A site built to handle a phosphate group poses an awkward chemical problem: a binder must satisfy a polar pocket rich in arginine and histidine while finding enough nonpolar surface nearby to bury. The target here was the phosphohistidine phosphatase SixA from an Oceanospirillaceae bacterium, and the binder was a 65-residue miniprotein. Every structure and outcome below reflects a computed prediction of the interface, not an experiment.

Target sequence: MRLLLMRHGEASWQAAADSQRPLTEYGQQQVIQQANNKAIDWQGFEQLLVSPYLRTQQTSALLQEYLGYLGAMTLNNNITPDGQCETVQELLLSLPQVDTILVTHQPLISSLIGYFCDGDIFAGEPMMPASIAVLSGSVFARQCMQLETLAHV

Starting binder: MLSPKERFMLQEYALYFIEEYGLESADEVREKVAEYFHRKFGPDDLDEVAREVLQEVREGRADAF

In the starting model, the binder's first helix lay across target Gln106, Pro107 and Phe122, while its C-terminal tail reached the pocket around target Arg7, His8, Arg21 and Arg55. Each mutant was made from the incumbent, the best design up to that point, and compared with it.

Ala64Gln lengthened a tail residue that touched target Trp13 and hydrogen-bonded through its backbone to target Arg21. The mutant scored level with the incumbent and was not kept. The glutamine retained Trp13 and bonded to the backbone of target Ala11, while its own backbone switched to Arg7, apparently an even trade.

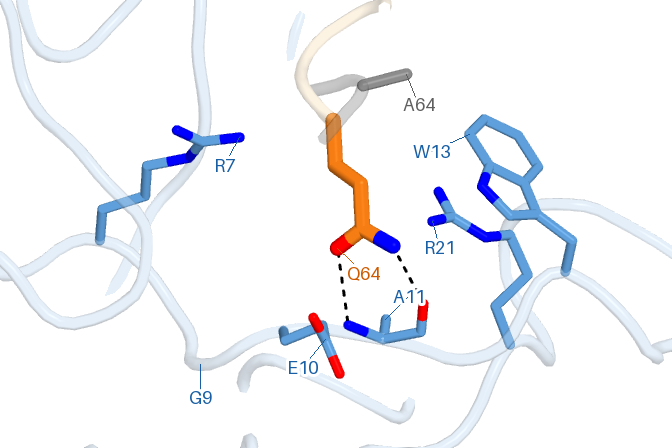
Ala64Gln near target Arg7, Ala11, Trp13 and Arg21, with the old side chain gray, the new one orange and target residues blue. Only one of the repeated predictions is pictured each time, with dashes for its possible hydrogen bonds; some don't hold up in repeat predictions, and the text doesn't count them.

Leu10Ser replaced a first-helix leucine that rested against target Phe122. It came out far behind in the prediction. The serine made no lasting contact, and binder Arg39 also left Phe122, although binder Glu6 reached it. A small hydroxyl side chain probably could not cover the aromatic ring as leucine had, and serine is also a poorer helix former.

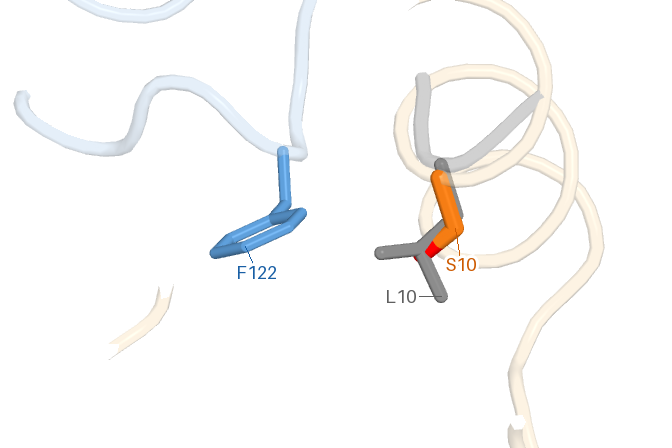
Leu10Ser beside target Phe122.

Glu12Phe put a ring in place of a helix glutamate lying against target Gln106 and Pro107. This was computed to be strongly unfavorable. The phenylalanine touched the same residues, but binder Phe65 lost target Asp18 and Pro81, suggesting that bulk here disturbed the seating of the tail.

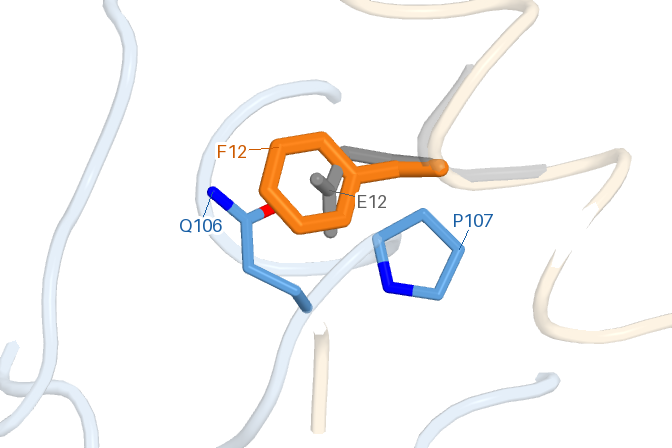
Glu12Phe with target Gln106 and Pro107.

Tyr13Arg changed a helix residue that leaned on target Pro107 and hydrogen-bonded to target Ser111. The mutant was inferior by the score. Arginine kept both interactions, but binder Met9 lost Ser111 and binder Glu12 lost Pro107 as neighboring contacts shifted. A flexible, charged chain was presumably a poorer partner for proline than a flat ring.

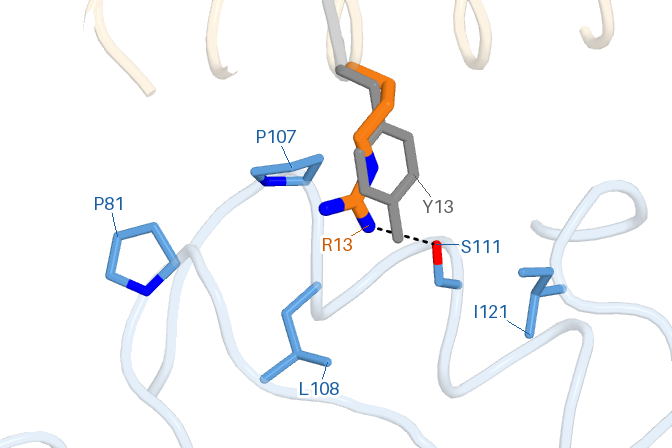
Tyr13Arg among target Pro81, Pro107, Ser111 and Ile121.

Ala64Ser added a hydroxyl to the tail alanine that met target Trp13 and Arg21. The prediction showed no real change, so alanine stayed. Serine kept Trp13, hydrogen-bonded to Arg21 and engaged target Arg7 through its backbone. Such exposed hydrogen bonds may offer little over those that water supplies.

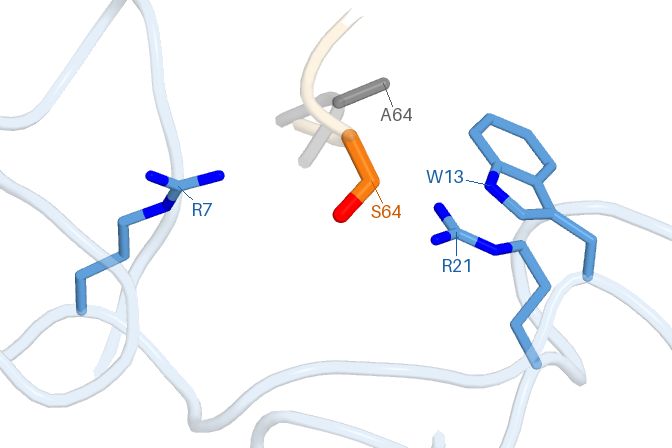
Ala64Ser with target Arg7, Trp13 and Arg21.

Met9Leu altered a helix residue nestled against target Ser110, Ser111 and Phe122. It came out ahead in the prediction and became the incumbent. Leucine kept Phe122 and exchanged the serines for target Pro107 and Ile121. Binder Glu6 also gained Phe122, while binder Tyr16 lost Pro107 and Arg39 lost Phe122. The branched, less flexible side chain seemed to suit this patch by finding nonpolar partners throughout.

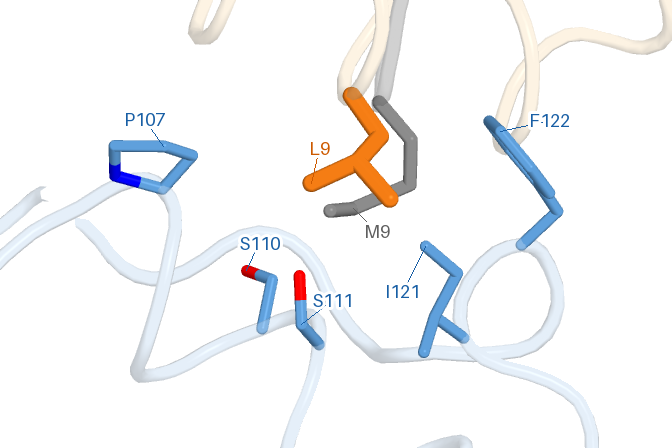
Met9Leu among target Pro107, Ser110, Ser111, Ile121 and Phe122.

Tyr13Phe removed the hydroxyl from the binder ring that contacted target Pro107 and Ser111. The mutant scored about the same and was set aside. The ring stayed on Pro107 without the hydrogen bond. Together with the arginine result, this implied that the ring mattered more than the bond to Ser111.

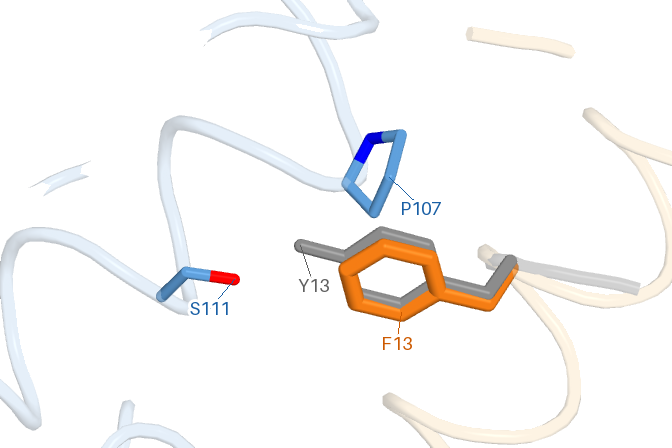
Tyr13Phe with target Pro107 and Ser111.

Glu6Tyr + Phe8His + Asp63Phe changed both helix and tail. Binder Glu6 had touched target Phe122, Phe8 had lain against target Gln106, Pro126 and Met128, and Asp63 had met target Pro129 and, through its backbone, Arg7. The combination scored far below the incumbent. The prediction could not place the binder reliably, leaving no contacts to interpret and no way to single out a mutation.

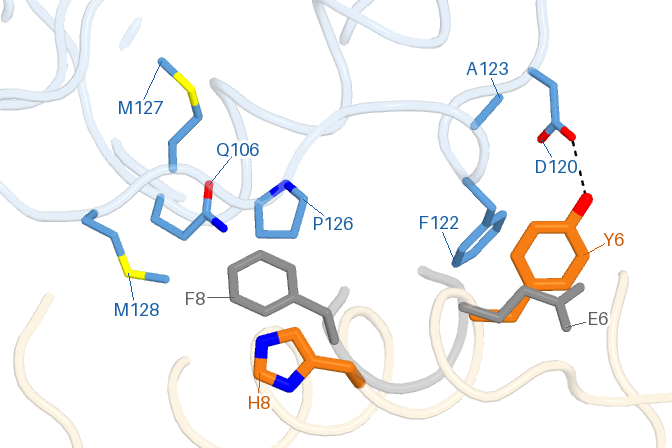
Phe8His and Glu6Tyr near target Gln106, Phe122, Pro126 and Met128.

Glu12Phe + Arg61Ile + Ala64Glu revisited the glutamate on target Gln106 and Pro107 and the alanine by target Trp13 and Arg21, and replaced a tail arginine whose backbone bonded to Trp13. These were expected to hurt badly. Binder Phe12 kept its partners, Ile61 had none, and Glu64 formed a salt bridge with target Arg21, while binder Tyr16 lost target Pro81. Glu12Phe had been costly alone and may have been again, but the shares could not be separated.

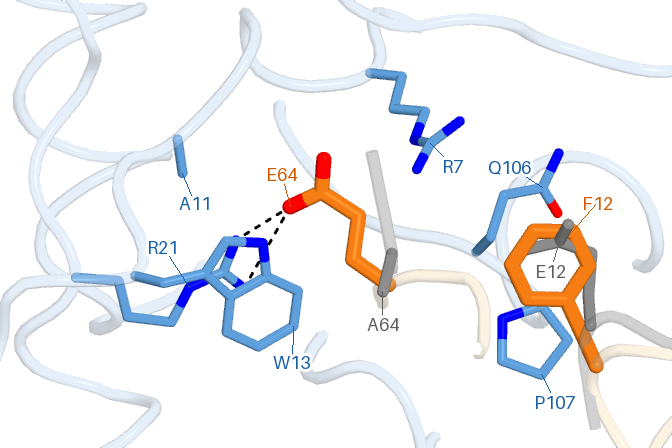
Ala64Glu and Glu12Phe with target Arg7, Trp13, Arg21, Gln106 and Pro107.

Phe8Tyr + Glu12Gln + Phe65Pro altered the ring on target Gln106, Pro126 and Met128, the glutamate on Gln106 and Pro107, and the terminal residue. Binder Phe65 had touched target Asp18, Pro81 and Gln106, with backbone bonds to His8 and Arg55. The mutant was superior by the score, and all three mutations were carried forward.

Binder Tyr8 now hydrogen-bonded to target Gln106 and the backbone of Met127, and Gln12 kept the glutamate's contacts without its charge. Pro65 retained only target His8 and Pro81, and the backbone of binder Ala64 moved from target Arg21 to Arg7. A well-placed hydroxyl, a neutral amide or a stiffer tail could each have helped, but none was tested alone.

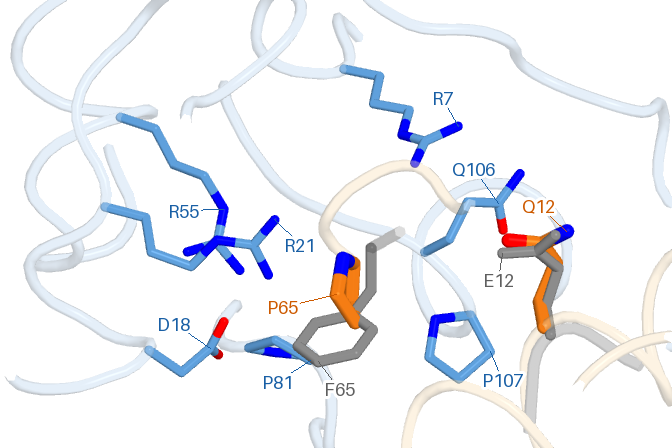
Phe65Pro and Glu12Gln with target Arg7, Arg55, Pro81, Gln106 and Pro107.

Leu9Met + Tyr16Asn + Pro65Phe restored two starting residues and shrank a helix tyrosine that spanned target Pro81, Asp82 and Pro107. Binder Leu9 had been on target Pro107, Ile121 and Phe122, and Pro65 on His8 and Pro81. This mutant fell far behind in the prediction. Met9 returned to the target serines, Asn16 reached only Pro107, and Phe65 merely grazed target Arg7. Both the helix and the tail lost contact with Pro81, a plausible cost that could not be assigned to one mutation.

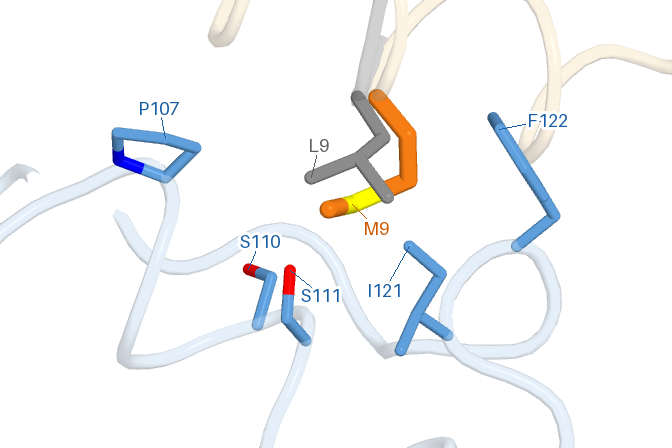
Leu9Met with target Pro107, Ser110, Ser111, Ile121 and Phe122.

Glu20Lys reversed the charge of a helix residue with no persistent target contact. It was computed to be neutral and was dropped. The lysine only brushed target Asp82, probably too loosely for the opposite charges to matter.

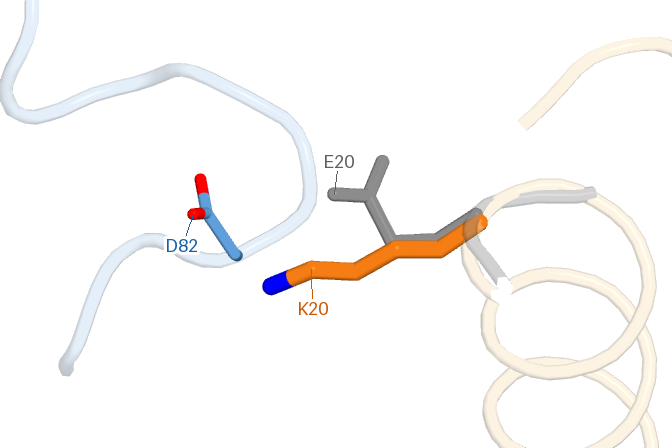
Glu20Lys near target Asp82.

Tyr13Phe + Lys40Arg + Ala64Pro changed the tyrosine on target Pro107 and Ser111, a loop lysine that skimmed target Phe122, and the alanine now at target Arg7 and Arg55. The score was essentially unchanged, and the incumbent stood. Binder Phe13 again gave up Ser111, Arg40 settled on Phe122, and Pro64 kept the backbone bond to Arg7 while touching target Ala11, Trp13 and Arg21. The extra contacts brought no evident net benefit.

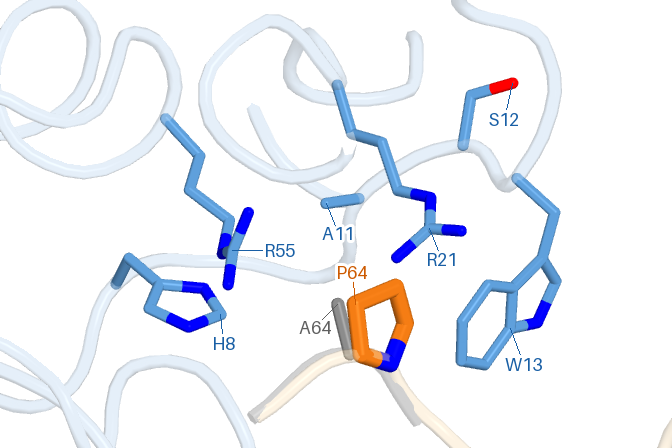
Ala64Pro with target Ala11, Trp13, Arg21 and Arg55.

Lys40Arg was then made alone, at the loop position on the fringe of target Phe122. It tied with the incumbent in the prediction and was not retained. This time the arginine held no stable contact, suggesting that the position was peripheral.

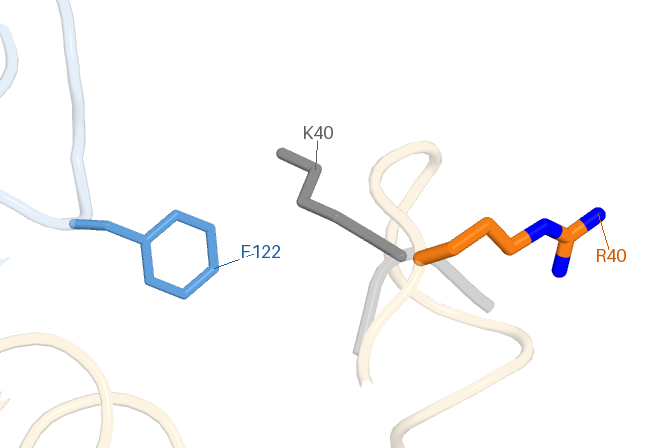
Lys40Arg near target Phe122.

Leu10Phe + Glu19Asp + Ala64Arg replaced the leucine on target Phe122, a helix glutamate on target Trp13, and the alanine at target Arg7 and Arg55. The set was computed to be very unfavorable. Neither binder Phe10 nor Asp19 kept a contact, and binder Leu9 slipped off target Pro107. Arg64 formed a salt bridge with target Asp18 but sat close to the positive Arg21. Lost packing and repulsion could both have contributed, although position 10 had now lost Phe122 with both a smaller and a larger residue.

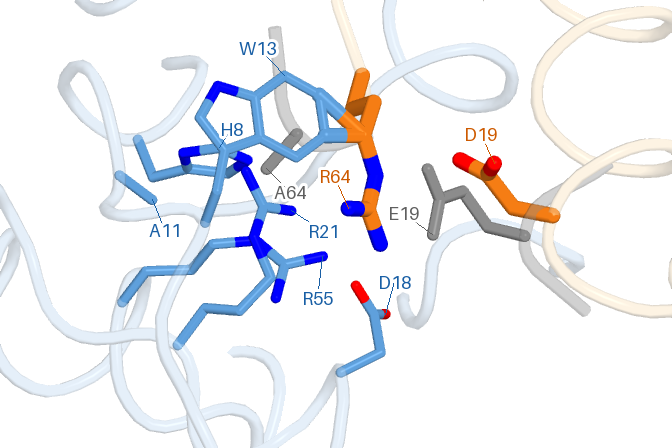
Ala64Arg and Glu19Asp with target Trp13, Asp18, Arg21 and Arg55.

Leu9Met by itself changed the leucine bridging target Pro107, Ile121 and Phe122. It scored below the incumbent. Methionine once more traded Pro107 and Ile121 for Ser110 and Ser111, and binder Glu6 lost Phe122. The preference for leucine thus held in both directions and on different backgrounds, supporting the inference that it fitted the nonpolar patch better.

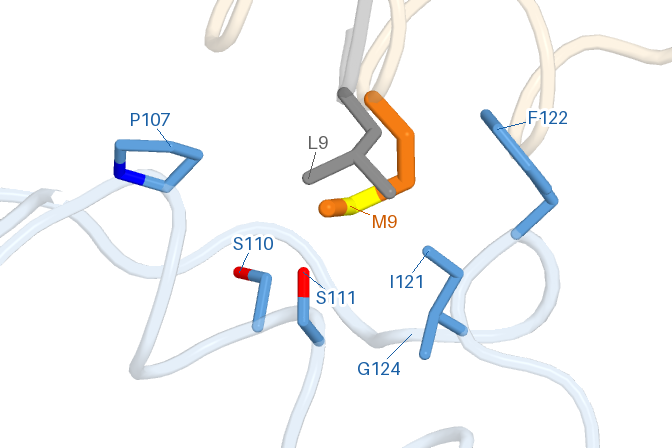
Leu9Met among target Pro107, Ser110, Ser111, Ile121 and Phe122.

The best design overall carried Phe8Tyr + Met9Leu + Glu12Gln + Phe65Pro. It came out far ahead of the starting binder in the prediction, with a confidently modelled interface.

Final binder: MLSPKERYLLQQYALYFIEEYGLESADEVREKVAEYFHRKFGPDDLDEVAREVLQEVREGRADAP

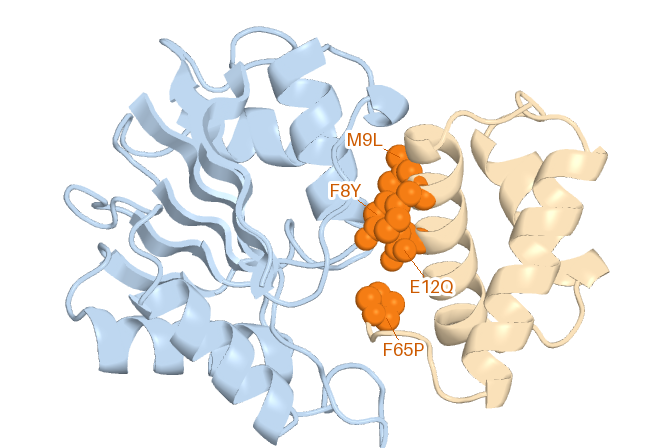
The final complex, with the target pale blue, the binder pale orange and side chains that differ from the start as orange spheres.

Taken together, the predictions favored a first helix that covered the target's nonpolar stretch from Pro107 to Ile121 and Phe122. The best evidence was for leucine at binder positions 9 and 10 and an aromatic ring, tyrosine or phenylalanine, at 13. Binder Phe37 and Phe41 added cover on Phe122, and Tyr16 spanned target Pro81 and Pro107, though none of these was varied alone. Around target Gln106 and the pocket, the favored combination was a hydrogen-bonding Tyr8, a neutral Gln12 and a terminal Pro65, with the tail held largely by backbone bonds to target Arg7 and His8.

Binder position 64 tolerated several uncharged residues, and the substitutions at 20 and 40 made little difference. The changes to avoid, by these predictions, were methionine at 9, serine at 10, phenylalanine at 12 and arginine at 13. Phenylalanine at 10, asparagine at 16 and charged residues at 64 were suspect, but appeared only in unfavorable combinations. Neither new salt bridge from position 64 rescued its mutant, so the predictions favored preserving close nonpolar packing along the helix before adding charge at the pocket.